Designing a minibinder against YtxJ

A tryptophan sits between a histidine and an arginine in a loop of YtxJ, a bacillithiol system redox-active protein from Bacillales. Its broad aromatic ring offers a binder something to lean on. The same site includes a nonpolar run of cysteine, proline and valine, along with serines and several charged residues.

The target sequence is: MEAVNQLSTVEEWNAVHKLSEQKPVFVFKHSTRCPVSADAYDQYMSYLNKEPNAGVEYCLVLVVESRPVSNAIAETLSVKHESPQAILIKNGEAVWHTSHWRITKESLKENVK

The starting binder, 77 residues long, is: MSRREYERIGYDLADELGDLGMDDDFRSIFESYVEAKEGSEEARHGRNDLRRMLREIIRDYPNLRRIQRLARRLLRQ

Folding the sequences together gives this model.
């Protein structure tokens, strides 16, 4: 299973945003208060357990606990906040994002490259 | 209830959930549903997601009377 980089500070977010200039960065926004997010989180963990793309930096943001990070991501990428939300970043830009029920291990496998 | 009234109740509930840190989560799910085209896959999934969230709110916050009332009104639709 690929290690998950939990982003708890804006500084950590800025680092992976810059890292996206060198390799794809994937961010999953998770809410610990939302059953829809819990389902998507289980899908994300299942995906990471089976066939993740080894070249991608996989990140997690707990949107309630780390609201400033969640806000910074939305502002920097110009992607409307949703929860749960999956965002793939290349060269500092969101190149794919989806949310809610659309986050499945199948959609992650298909799109996170 | 009318669509306009349904939406008003939903946004009132989102505001009430702000003190629990759940307003952004609920608003995201609620908007996904109410903005979806009637009869679409998005509307079906959005409704299921919304109803699940409403049931958990009702279960998890039994002493918050206004939240209970608003959530139950939405769930009855």
């Amino acid at each position: 299973m690929e290690a998950v980089n939990q982003l708890s500070t804006v500084e950590e977010w800025n680092a992976v945003h810059k890292l996206s200039e060198q390799k794809p960065v994937f961010v999953f926004k998770h809410s610990t208060r939302c059953p829809v997010s819990a389902d998507a989180y289980d899908q994300y963990m299942s995906y990471l357990n089976k066939e993740p793309n080894a070249g991608v930096e996989y990140c997690l943001v707990l949107v309630v606990e780390s609201r400033p990070v969640s806000n910074a991501i939305a502002e920097t990428l110009s992607v409307k906040h949703e929860s749960p939300q999956a965002i793939l970043i290349k060269n500092g830009e969101a190149v794919w994002h989806t949310s809610h029920w659309r986050i499945t291990k199948e959609s992650l496998k298909e799109n996170v490259k | 209830m009318s669509r306009r009234e349904y939406e008003r109740i939903g946004y009132d509930l989102a505001d009430e959930l702000g003190d629990l840190g759940m307003d952004d989560d609920f608003r995201s799910i609620f908007e996904s549903y109410v903005e979806a085209k009637e009869g679409s896959e998005e509307a079906r999934h959005g409704r299921n997601d919304l109803r699940r969230m409403l049931r958990e709110i009702i279960r998890d916050y039994p002493n918050l009377r206004r939240i209970q009332r608003l959530a139950r009104r939405l769930l009855r639709q």

At the start, the binder's second helix brings D25 and S28 to the target's polar loop residues, while D24 and E31 form salt bridges with the target's R67 and K80. The third helix lies against the target's P35, V36 and W101. All structures and binding effects here are computed rather than measured, and may be mistaken. Each design mutates the baseline, meaning the best binder so far, and mutated residues always belong to the binder.

The first design combines D25E and E56W. D25 hydrogen bonds to the target's S31 and S83 and rests against C34, while E56, in the third helix, touches the target's P35. The pair is predicted to impair binding. No reliable bound arrangement emerges, so the longer acid and the bulky tryptophan both remain possible causes.

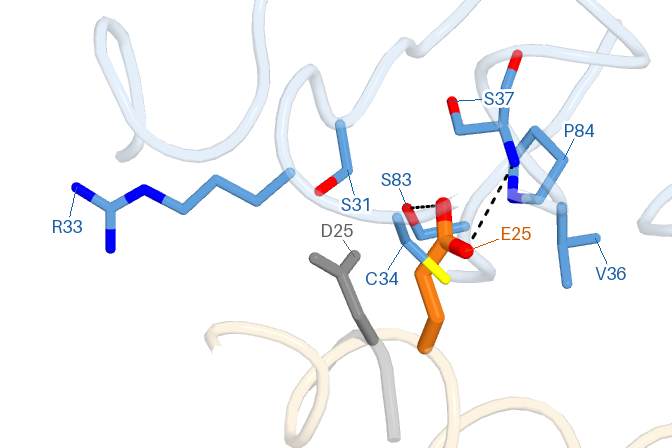
D25E is shown near target residues S31, C34 and S83, with the old side chain in gray, the new one in orange and the target's residues in blue. The close-ups each come from a single predicted structure, whose polar contacts are dashed; some don't hold up in repeat predictions, and the text doesn't count them.

Next come I29Y and E41I. I29, in the second helix, lies against the target's V36 and H100, and E41, in the third, against its W101. Predicted affinity is much lower, and the binder cannot be placed with confidence. Tyrosine may crowd a space that fits isoleucine, but its effect cannot be separated from that of E41I.

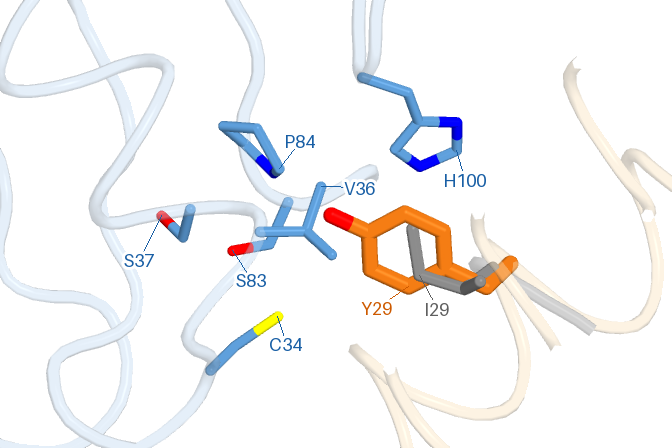
I29Y is shown with target residues including V36, S83 and H100.

L20R puts a positive charge in the first helix, where leucine only grazes the target's R33. The calculation disfavors it. There is no dependable complex to inspect, though repulsion between the arginines or loss of leucine's nonpolar bulk could contribute.

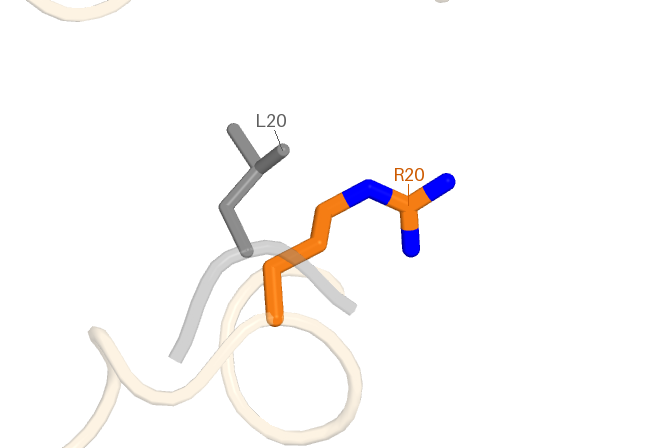
L20R is shown with no target residue close enough to draw.

L20S replaces the same leucine at the edge of the target's R33 with a small, neutral side chain. This too is a predicted loss, with an uncertain binding mode. Repulsion cannot explain both results, so a likelier shared reason is that leucine supports the binder's own fold.

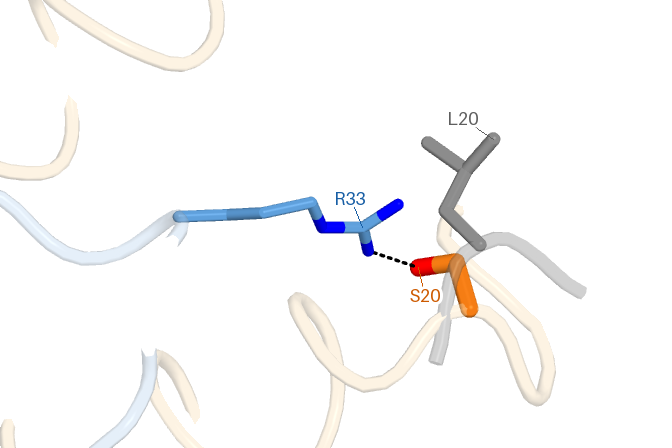
L20S is shown beside the target's R33.

E56D shortens the acid that touches the target's P35. Predicted binding is about the same, and the mutation is not kept. Aspartate still reaches the proline, which may explain the tolerance. New hydrogen bonds, from the binder's G21 backbone to the target's R67 and from the binder's R52 to the P35 backbone, bring no clear benefit.

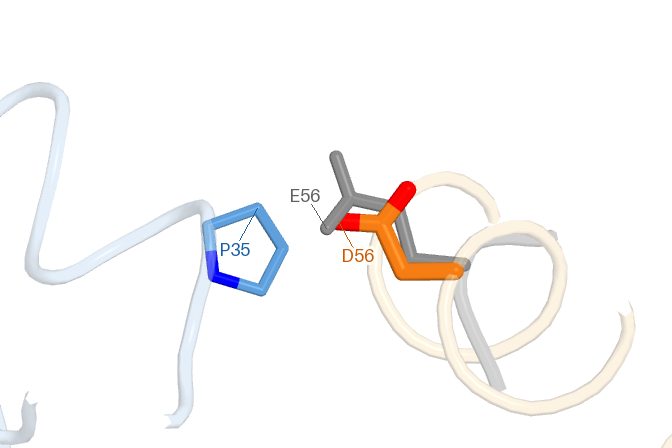
E56D is shown beside the target's P35.

H45M changes a third-helix histidine that leans on the target's W101. It is predicted to weaken binding greatly, and no convincing placement is found. A flexible, nonpolar chain may be a poor match for a spot near the target's charged R102.

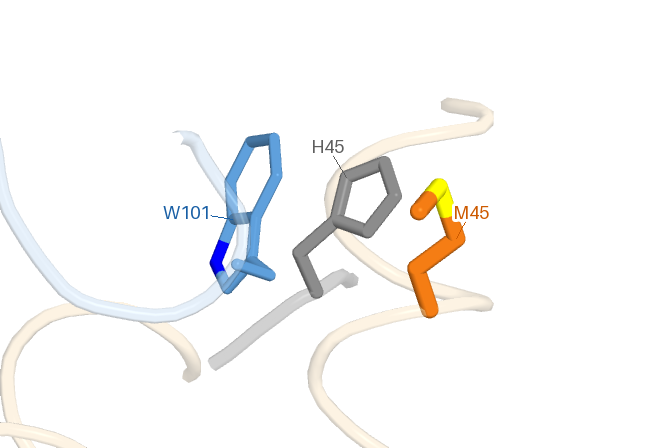
H45M is shown with the target's W101.

D25H puts a ring in place of the aspartate that bonds to the target's S31 and S83. The calculation strongly disfavors it and leaves the complex unresolved. A compact carboxylate is well suited to accepting hydrogen bonds from serines, and the larger, mostly neutral histidine probably cannot reproduce that fit.

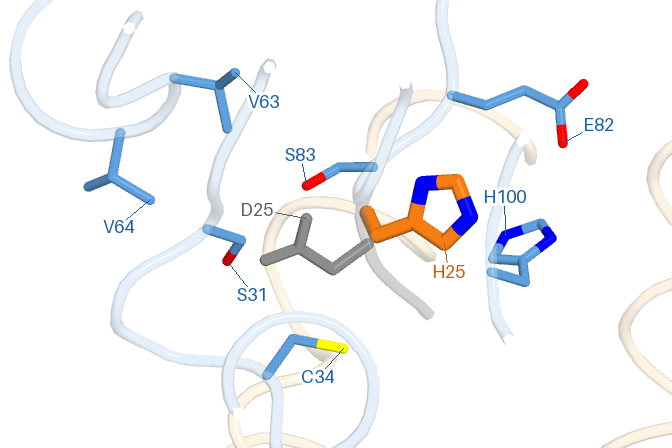
D25H is shown among target residues including S31, C34, S83 and H100.

L20Q and D49E together alter the leucine that brushes the target's R33 and a third-helix aspartate that touches its V36. The result is a large predicted loss, with no trustworthy structure. Losing leucine may again be costly, but the share due to D49E is unknown. The starting binder remains the baseline.

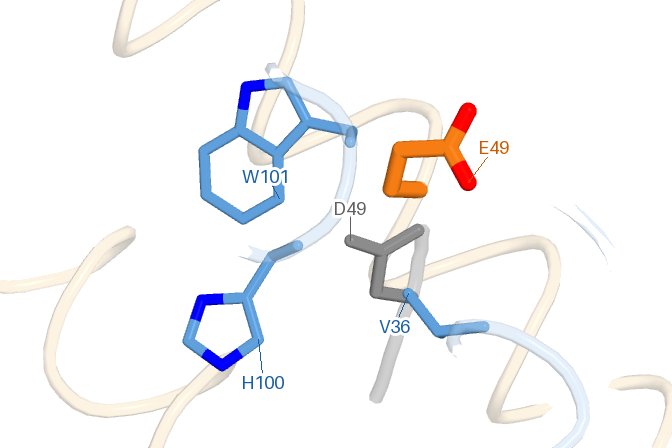
D49E is shown with the target's V36, H100 and W101.

H45D swaps the histidine against the target's W101 for a short acid. Predicted affinity is much higher, and this becomes the baseline. The binder shifts, and D45 contacts the target's R102 and forms a salt bridge with it. The binder's M22 settles onto the target's C34 and P35, and the binder's D19 backbone hydrogen bonds to the target's R33.

In exchange, the binder's E42 loses its bridge to R102, and its D24 and D49 stop packing against the target's R67 and V36. Since methionine at 45 has the opposite effect, the gain probably comes from placing negative charge by R102 and from the accompanying shift, rather than simply from removing histidine.

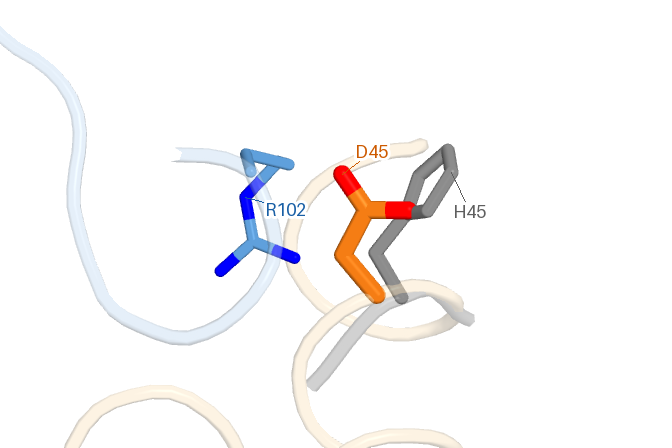
H45D is shown beside the target's R102, with the old binder laid onto the new pose.

D15E lengthens a first-helix acid that has no lasting contact with the target. It is predicted to improve binding and is carried forward with H45D. E15 makes no steady contact either, while the binder's D25 loses a hydrogen bond to the target's S37 backbone and D45 loses its salt bridge. The contacts do not explain the gain, although glutamate generally suits a helix better than aspartate does.

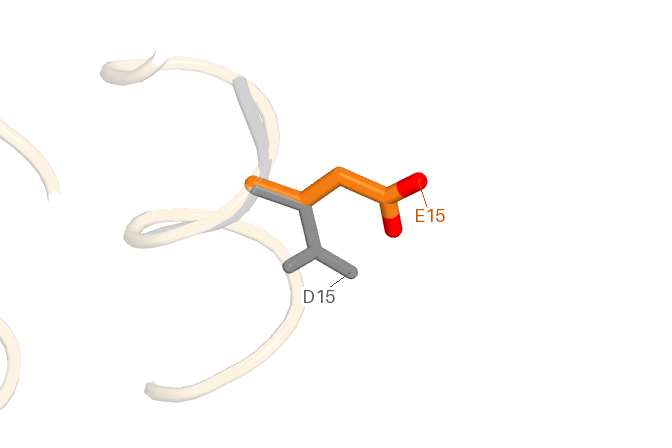
D15E is shown with no target residue near enough to draw.

The next design pairs S28N with R52W. In the current baseline, S28 touches the target's E82 and hydrogen bonds to its H100 and S83 backbone, while R52, in the third helix, lies against the target's W101. The pair is strongly disfavored, and the binder's position becomes uncertain. Asparagine may be too large for the serine's niche, or tryptophan may fit poorly against W101.

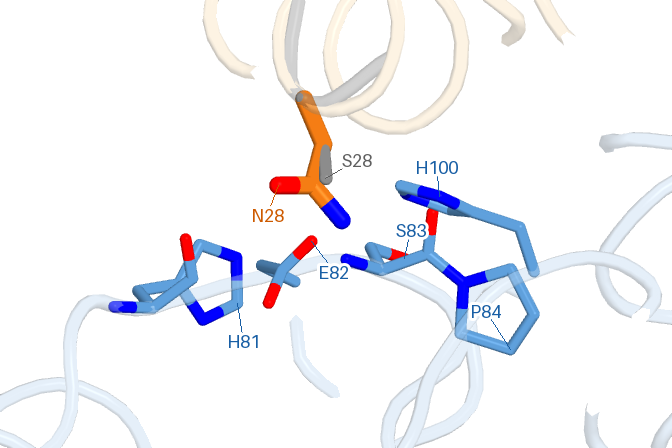
S28N is shown near the target's E82, S83 and H100, with the variant laid onto the earlier design's pose.

S32N and D45E change a second-helix serine that skims the target's E82 and H100, and the aspartate resting on its R102. Together they are predicted to strengthen binding, and both enter the baseline. N32 hydrogen bonds to E82, and E45 restores the salt bridge to R102. The binder's I29 and M53 lose contact with the target's V36 and W101 respectively, and its E31 loses the bridge to the target's K80. Extra reach plausibly helps, but neither mutation can be credited alone.

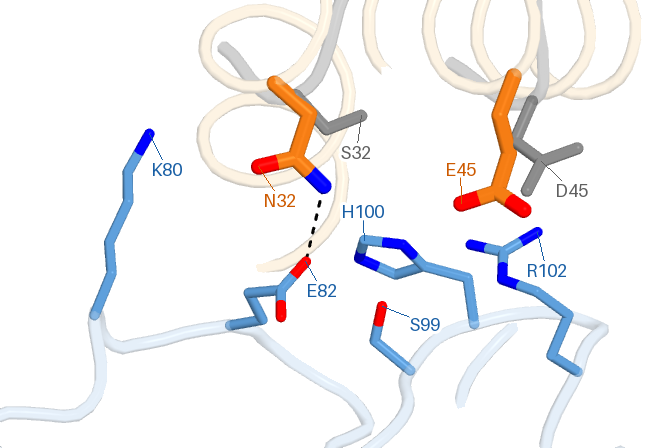
S32N and D45E are shown with target residues including E82, H100 and R102.

M22I and D25E both fall in the second helix, where M22 covers the target's C34 and P35, and D25 bonds to its S31 and S83. Predicted affinity drops sharply, with no credible bound structure. Isoleucine's branching or glutamate's added length could disturb this close fit. Both designs containing D25E fare poorly, though neither tests it alone.

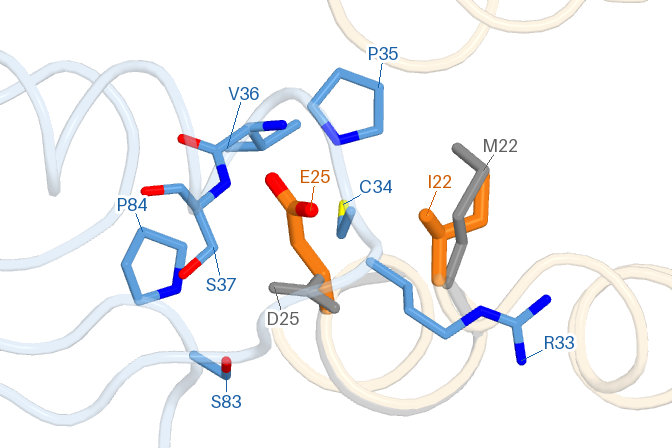
M22I and D25E are shown near the target's C34, P35 and S83, with the variant laid onto the earlier design's pose.

M22Y puts an aromatic ring where methionine meets the target's C34 and P35. It is predicted to impair binding greatly. Tyrosine keeps those partners, and the binder's N32 gains a hydrogen bond to the target's K80, but the binder's M53 leaves the target's V36. The rigid ring may disturb nearby packing, though these modest changes hardly account for so large a loss.

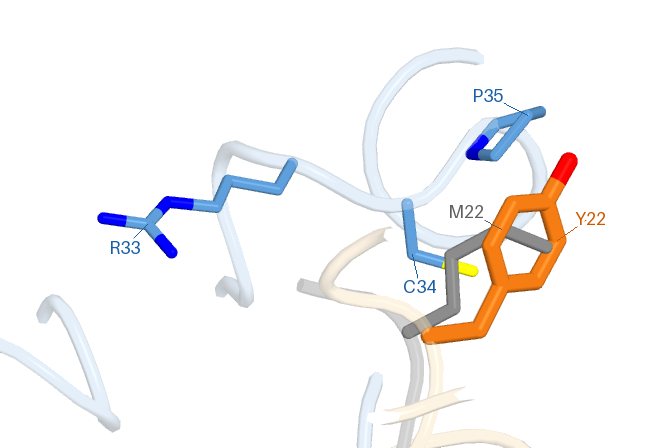
M22Y is shown with the target's R33, C34 and P35.

K37E reverses the charge of a binder loop residue that has no consistent contact with the target. Predicted affinity is essentially unchanged, so the baseline stays. E37 also finds no steady partner, which probably explains the indifference, and a new hydrogen bond from the binder's G21 backbone to the target's S31 makes no evident difference.

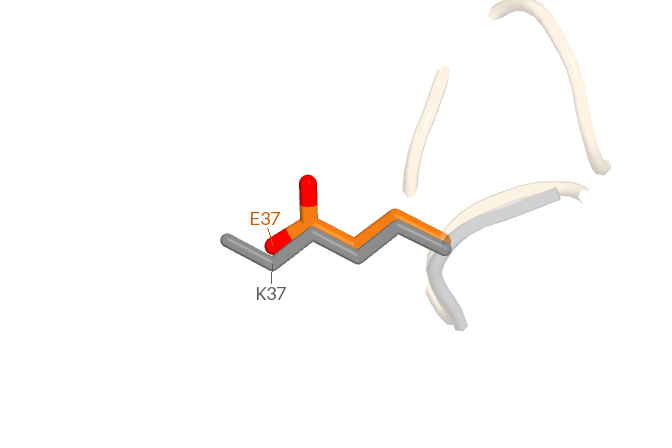
K37E is shown with no target residue within drawing range.

R52M removes the charge from the side chain lying against the target's W101. This is a large predicted loss. Methionine still touches the ring, so the contacts leave the result unexplained. Arginine may offer a cation–π attraction to the tryptophan that neither methionine nor the earlier tryptophan substitution can supply.

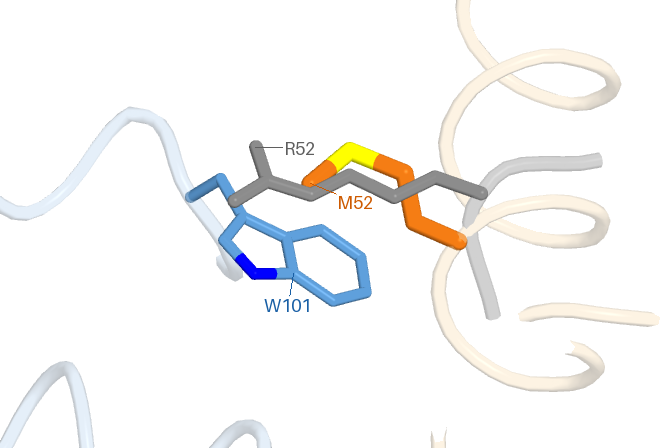
R52M is shown beside the target's W101.

The best design overall carries D15E, S32N and H45E, the last reached by way of H45D. Its predicted binding is far better than that of the starting binder, and its interface is modelled with confidence.

Its sequence is: MSRREYERIGYDLAEELGDLGMDDDFRSIFENYVEAKEGSEEAREGRNDLRRMLREIIRDYPNLRRIQRLARRLLRQ

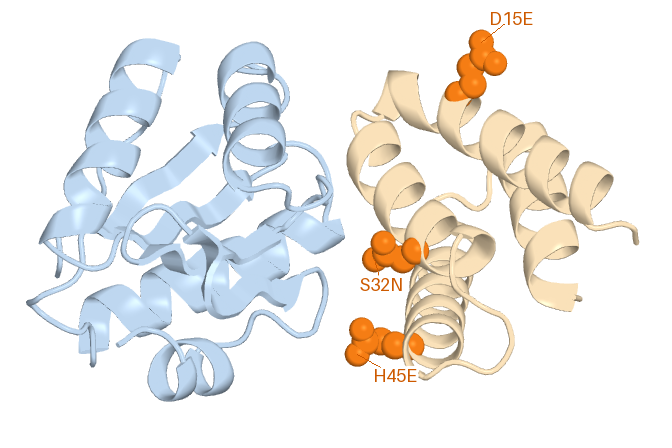
The whole final complex is shown with the target in pale blue, the binder in pale orange and the side chains that differ from the start as orange spheres.

Against this target, the predictions favor compact polar side chains at the center of the binder's second helix: aspartate at 25 for the target's S31 and S83, and serine at 28 for its S83 backbone and H100, although position 28 is never varied alone. Nonpolar residues surround them, with a flexible methionine at 22 on the target's C34 and P35, isoleucine at 29 on its H100 and W101, and methionine at 53 on its V36. At the rim, the binder's D24, N32 and E35 pair with the target's R67, E82 and K80 respectively.

On the third helix, the predictions favor an acid at 45, which joins the binder's D49 in pairing with the target's R102, and arginine at 52 against the target's W101. In the first helix they favor glutamate at 15 and leucine at 20, despite little direct contact. They argue against tyrosine at 22, histidine and probably glutamate at 25, and methionine at 45 or 52.